# Single-residue replacements in a nanobody designed against a RelE/ParE family toxin

The target is a type II toxin-antitoxin system RelE/ParE family toxin from Sphingomonas.

Target sequence: MHTVIETNAYLRAAKLAGVDDDERSAIVDLIAENPEAGDIMPGCGGARKLRVAREGGGKSGGYRVVTYFAGEAFPVFLLTVFPKNVKTNLTKDEQNTFAGACKRLTDGLGGR

Starting nanobody (VHH), numbered sequentially along the chain: EVQLVESGGGLVQAGGSLRLSCVASGIPIILDGMAWYRQPPGNERDWVATIIFVVTYYADSVKGRFTVSRDNAKNTLYLQMNSLEPEDTATYYCWDEDHQIWGQGTLVTVSS

The predicted pose of the binder on its target:
Amino acid sequence: MHTVIETNAYLRAAKLAGVDDDERSAIVDLIAENPEAGDIMPGCGGARKLRVAREGGGKSGGYRVVTYFAGEAFPVFLLTVFPKNVKTNLTKDEQNTFAGACKRLTDGLGGR
Amino acid sequence: EVQLVESGGGLVQAGGSLRLSCVASGIPIILDGMAWYRQPPGNERDWVATIIFVVTYYADSVKGRFTVSRDNAKNTLYLQMNSLEPEDTATYYCWDEDHQIWGQGTLVTVSS
Repeated sequence: MHTVIETNAYLRAAKLAGVDDDERSAIVDLIAENPEAGDIMPGCGGARKLRVAREGGGKSGGYRVVTYFAGEAFPVFLLTVFPKNVKTNLTKDEQNTFAGACKRLTDGLGGR
Repeated sequence: EVQLVESGGGLVQAGGSLRLSCVASGIPIILDGMAWYRQPPGNERDWVATIIFVVTYYADSVKGRFTVSRDNAKNTLYLQMNSLEPEDTATYYCWDEDHQIWGQGTLVTVSS
């Protein structure tokens, strides 16, 4: 199993999206077992987007979880989460936002 | 040291528009949840809008009229306020959720 870090931004986004405690735990377990889960987001610095079904079995939608895994020597970061269809396309500036965030996380792991 | 400085407030007639800015210094805000709050005269500080990465959230009272955004290159948070009403009169504050820092506030007065 791999170390998973729920960033402060992720925790706030989860609360706003209505992700409950059981769903949070399930997401952490899934990523800990498979740190490369989801699809690479083009232009986003290596961030991945994982589709997660909403608990309760309904067809009301699911979540998109954005993660960053810099490599085996590093934890997997959960960057943010949002409900299905809240954000379907990213502008170049938005892609650069994720790329910049990933770079800061990698640099932070290197020390300062 | 991290500081948030708001600007763009002023007097505007009902139906008008204003754009508020919040310039952050001392640390990039790219990883942070950022928010706008407002305090009407003689009242408590109320939440207005939040942006986390590329997803935005709004209080029901401003939804459809206000737009929060940010420019990571300028390290600046914005609030575009359209269709202003006298009830929008308040001091508007920028809030960095991660660093738990308030700006000094900028006054918006909407006349009928």

All structures are computed, and the effects on binding are estimates that have not been tested experimentally.

## 1. Y57V

As a result of Y57V in CDR2, predicted affinity decreases relative to the template, the best design so far and here the starting nanobody. Binder Y57 rests against target L16, whereas the valine variant cannot be placed reliably on the target. Valine may be too short to cover this helical leucine as the aromatic ring does.

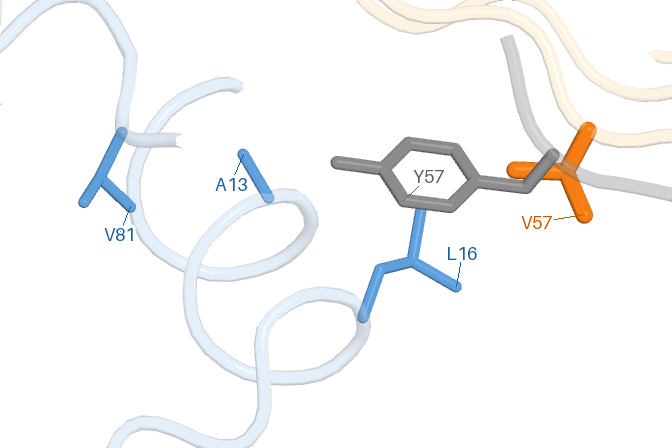
Y57V, with the old side chain in gray, the new one in orange and target A13, L16 and V81 in blue. Dashes in these pictures mark polar contacts in a single prediction; some don't hold up in repeat predictions, and the text doesn't count them.

## 2. P28I

As far as binding the target goes, P28I in CDR1 is predicted to be detrimental. Binder P28 lies against target R104, and isoleucine leaves the binding geometry uncertain. Both residues are nonpolar, so the loss may reflect the backbone restraint that proline gives the loop.

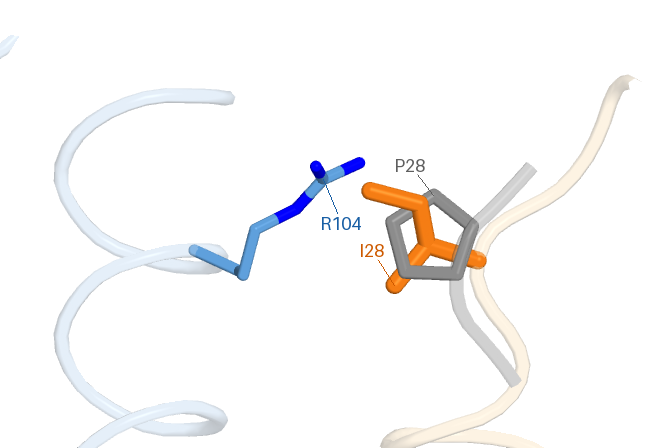
P28I beside target R104.

## 3. I30L

The predicted affinity conferred by I30L in CDR1 trails that of the template. Binder I30 meets T97 and G100 on a target helix, but no dependable complex emerges with leucine. Since the two side chains are isomers, the position of the branch probably matters here.

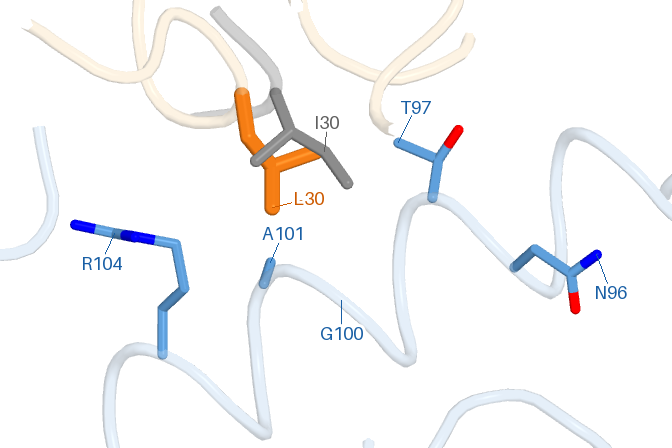
I30L with target N96, T97, G100, A101 and R104.

## 4. L31W

Consider L31W, also in CDR1. It is expected to hurt binding. Binder L31 sits among target A101, R104 and L105, while the tryptophan variant has no well-defined placement. A rigid indole may be too large for a helical surface that accommodates leucine.

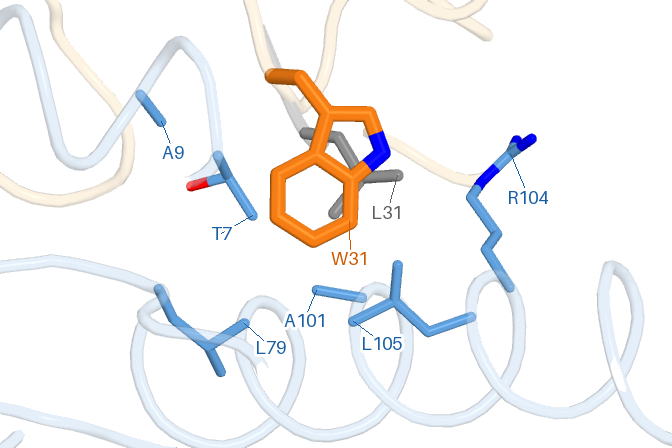
L31W with target T7, A9, L79, A101, R104 and L105.

## 5. V55T

As a result of V55T in CDR2, modeled affinity increases. Valine contacts target F82 and V86, and threonine retains only F82. Exchanging a methyl for a hydroxyl preserves the small, branched shape and might suit a partly exposed position, although the contacts do not explain the gain. V55T enters the template.

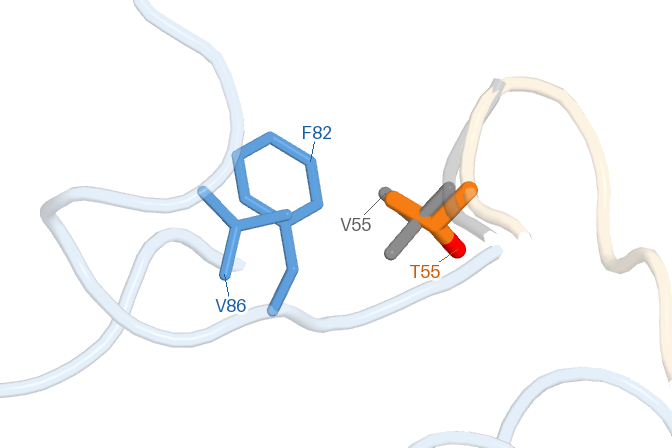
V55T next to target F82 and V86.

## 6. I30L in the V55T background

For predicted binding, I30L is detrimental in the new template as well. Leucine keeps the contact with target G100 but trades T97 for A101, and binder D98 gains a hydrogen bond to target N8. These additions apparently do not make up for the fit of isoleucine against T97.

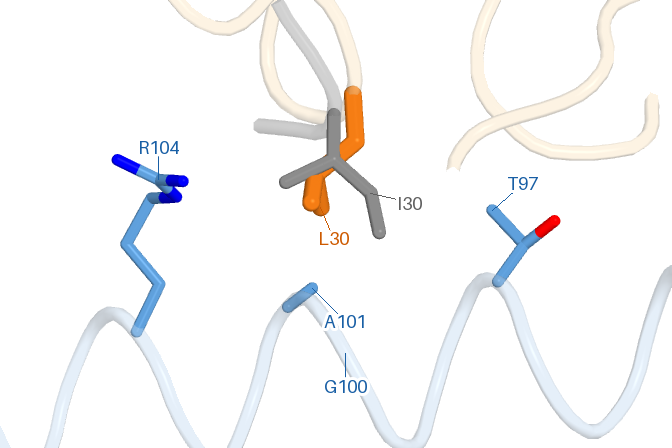
I30L with target T97, G100, A101 and R104.

## 7. I30S

The computed affinity conferred by I30S falls below that of the template. Where isoleucine covers target T97 and G100, serine only grazes T97. Binder P28 also loses target R104 and binder L31 loses L105, although binder T55 picks up V86. A small polar residue seems to offer too little nonpolar surface to keep CDR1 seated along the helix.

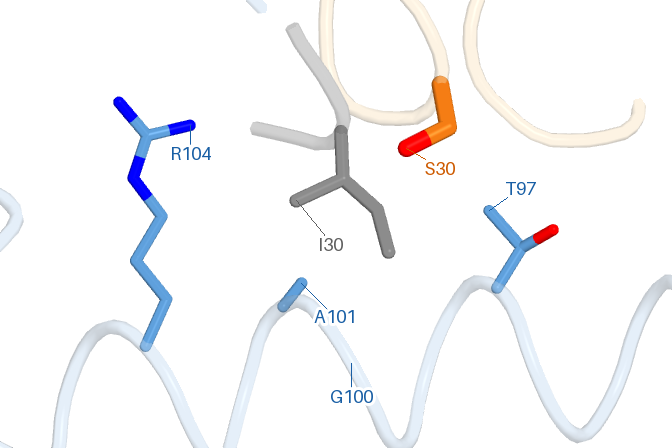
I30S with target T97, G100, A101 and R104.

## 8. V54G

We turn to V54G in CDR2. It is predicted to hurt binding severely. In the template, V54 touches target K87, L90, E94 and F98, and with glycine the arrangement of the complex is unresolved. Removing the side chain probably sacrifices this packing and may also loosen the loop.

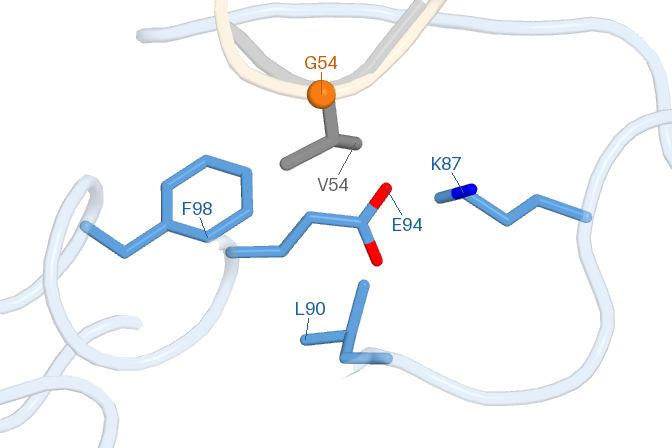
V54G with target K87, L90, E94 and F98.

## 9. I52W

As a result of I52W in CDR2, predicted affinity drops sharply. Binder I52 fits against A9, R12 and A13 on a helix near the target's N terminus. The tryptophan variant yields no trustworthy binding mode, which suggests that the close approach allowed by the alanines leaves little room for an indole.

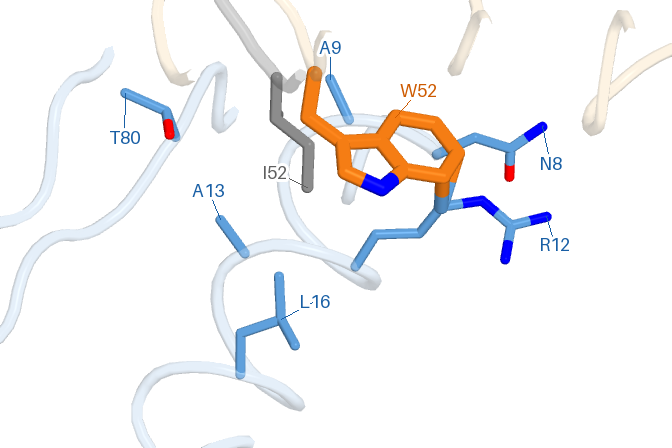
I52W with target N8, A9, R12, A13, L16 and T80.

## 10. I52R

As far as modeled binding goes, I52R is strongly detrimental. No reliable arrangement succeeds the isoleucine's contacts with target A9, R12 and A13. Arginine would bring a positive charge close to R12 and, like tryptophan, may be too large for the site.

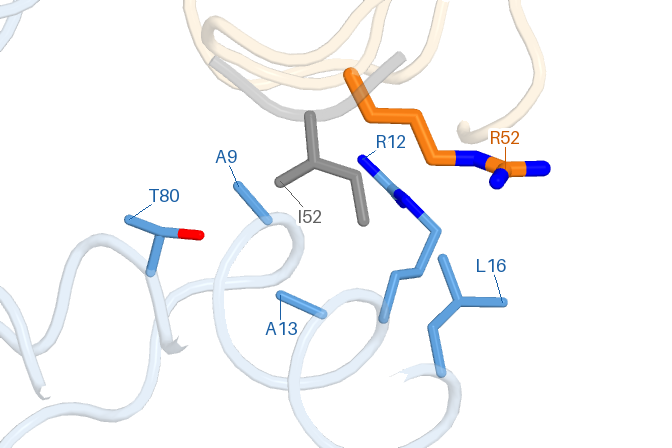
I52R with target A9, R12, A13, L16 and T80.

## 11. V54R

The predicted affinity conferred by V54R exceeds that of the template. Arginine gives up the valine's packing against target K87, L90, E94 and F98 and instead hydrogen-bonds to the backbone of N89, in a target loop.

The nanobody also shifts. Binder P28 reaches target T97, binder I30 leaves G100 and gains E94 and F98, and binder F53 parts from L79 and A101. A long hydrogen-bond donor plausibly suits the accessible loop backbone, but the benefit could also come from the repacking. V54R is carried forward with V55T.

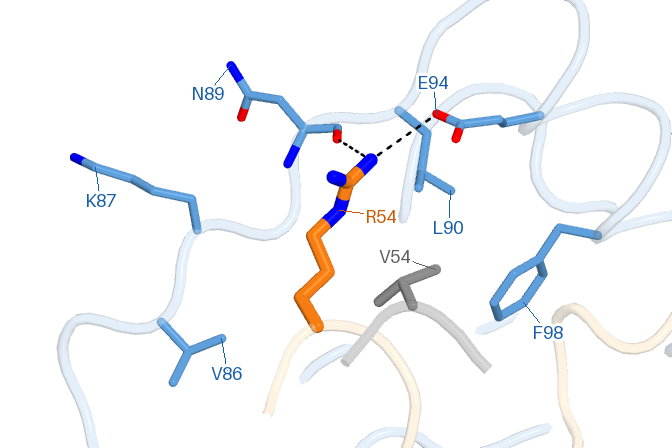
V54R with target V86, K87, N89, L90, E94 and F98.

## 12. F53M

Consider F53M in CDR2. It is expected to weaken binding greatly. In the shifted template, F53 occupies a site formed by target T80, F82, T88, L90 and F98. Methionine retains only T80 and F98, and binder P28 loses target T97. A flexible, unbranched chain probably fills this largely hydrophobic site less well than the ring.

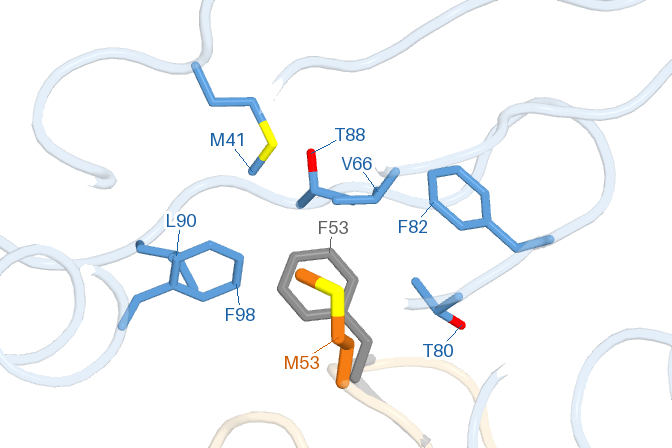
F53M with target M41, V66, T80, F82, T88, L90 and F98.

## 13. D98N

As a result of D98N in CDR3, computed affinity rises. Binder D98 contacts target N8 and A9 and hydrogen-bonds to the A9 backbone. Asparagine stays against A9, and the hydrogen bond now runs from its own backbone to N8. Size hardly changes, so the gain may come from this bond or from the lower cost of burying a neutral amide. D98N joins V54R and V55T in the template.

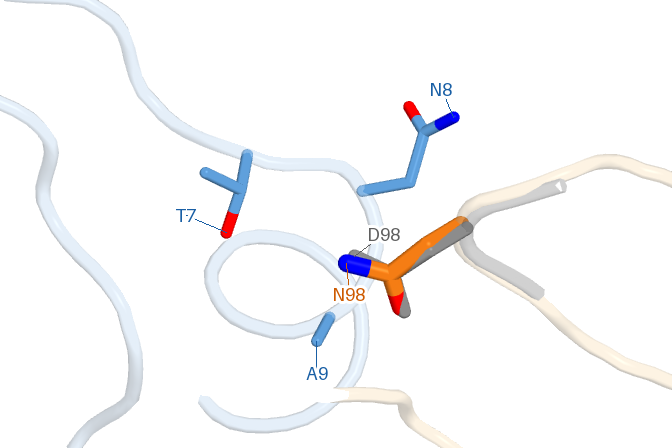
D98N beside target T7, N8 and A9.

## 14. F53Q

For binding to the target, F53Q is predicted to be highly detrimental. The phenyl ring engages target T80, F82, T88, L90 and F98, whereas the glutamine variant cannot be positioned with any certainty. Glutamine is flexible like methionine, and its polar amide is probably a poor partner for the leucine and phenylalanines of this site.

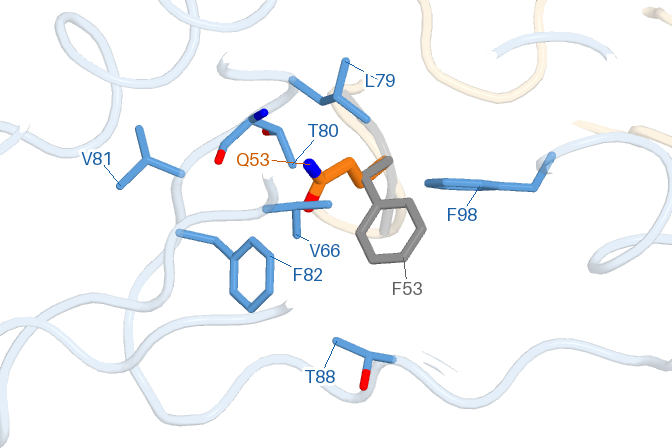
F53Q, laid onto the template's pose, with target V66, L79, T80, V81, F82, T88 and F98.

## 15. R54Y

The modeled affinity conferred by R54Y roughly equals that of the template. In the current template, R54 forms a salt bridge with target E94 as well as its bond to the N89 backbone. Tyrosine instead lies against L90 and hydrogen-bonds to E94. Either large side chain with a polar tip appears able to serve here, so a positive charge seems dispensable. The template keeps R54.

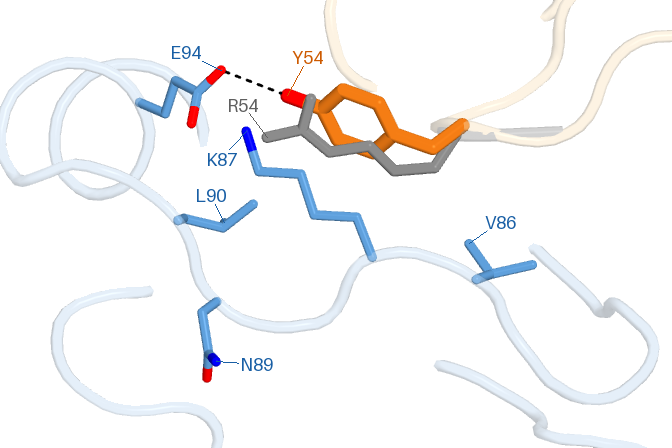
R54Y with target V86, K87, N89, L90 and E94.

## 16. T55Y

We turn to T55Y. It is predicted to impair binding substantially. Binder T55 now only brushes target F82 and V86, while tyrosine presses against both and against P83. However, binder F53 loses target T80 and F82. The added bulk seems to gain peripheral contact at the cost of unseating a more important neighbor.

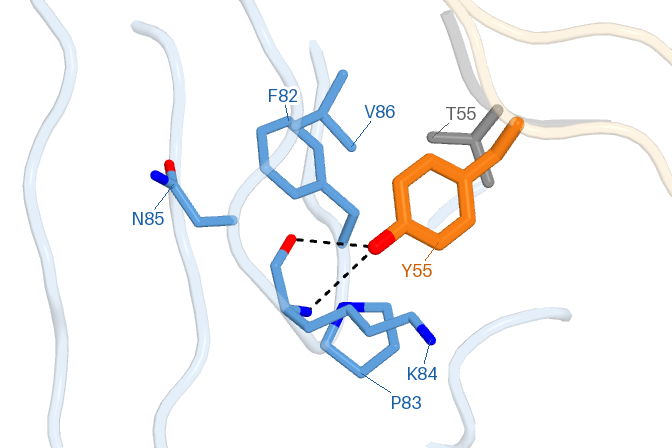
T55Y with target F82, P83, K84, N85 and V86.

## 17. N98W

As a result of N98W, expected affinity decreases steeply. Tryptophan preserves the backbone hydrogen bond to target N8 but exchanges contact with A9 for T7 and L105. The contacts alone do not account for so large a loss, though the indole may be hard to accommodate at the start of the target helix.

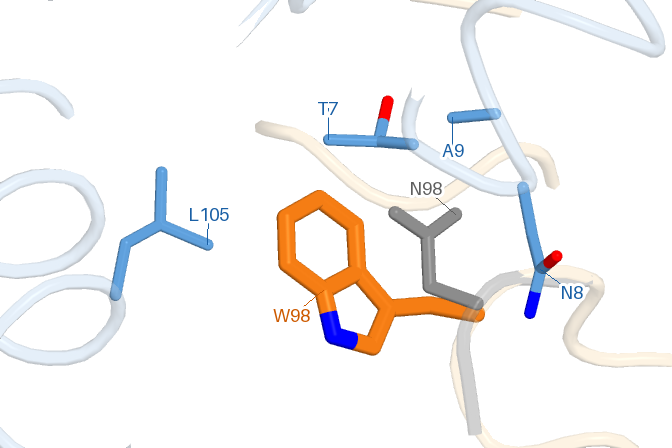
N98W with target T7, N8, A9 and L105.

## 18. F53L

As far as predicted binding goes, F53L is about neutral. Leucine holds target T80, T88 and F98 while giving up F82 and L90, so an aromatic ring appears unnecessary. Unlike methionine, leucine is branched and keeps T88, and unlike glutamine it is nonpolar, which may explain why it is tolerated. The template retains F53.

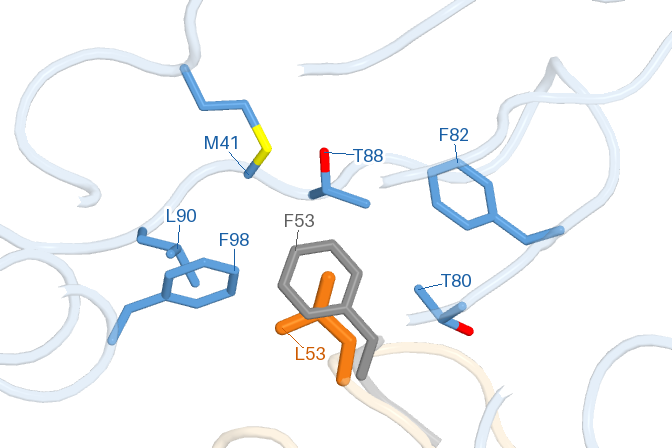
F53L with target M41, T80, F82, T88, L90 and F98.

## Final design and predicted preferences of the target

The best design is variant 13, which carries V54R, V55T and D98N. Its predicted binding is far better than that of the starting nanobody, and its interface is modeled with confidence.

Final sequence: EVQLVESGGGLVQAGGSLRLSCVASGIPIILDGMAWYRQPPGNERDWVATIIFRTTYYADSVKGRFTVSRDNAKNTLYLQMNSLEPEDTATYYCWDENHQIWGQGTLVTVSS

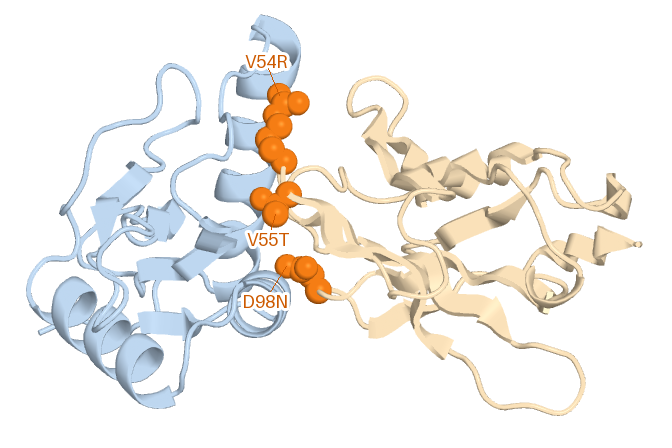
The whole final complex, with the target in pale blue, the binder in pale orange and the side chains changed by V54R, V55T and D98N as orange spheres.

The predictions favor a hydrophobic center with closely matched shapes. In CDR2, binder position 53 suits phenylalanine or leucine against target T80, T88 and F98, and position 52 suits isoleucine against R12 and A13. In CDR1, binder P28, I30 and L31 follow the target helix from E94 to L105, while binder Y57 joins W47 and T50 in covering target L16. None of the replacements tried at 28, 30, 31, 52 or 57 matches the original residue, although the sampling is narrow.

Around this center, the predictions favor polar side chains. These are arginine or tyrosine at binder position 54 to reach target E94 and the adjacent loop, a small threonine at 55, and a neutral asparagine at 98 beside target N8 and A9. They disfavor tryptophan at 31, 52 or 98, tyrosine at 55, arginine at 52, flexible unbranched chains at 53, isoleucine in place of proline at 28, altered branching at 30, and smaller side chains at 30, 54 or 57.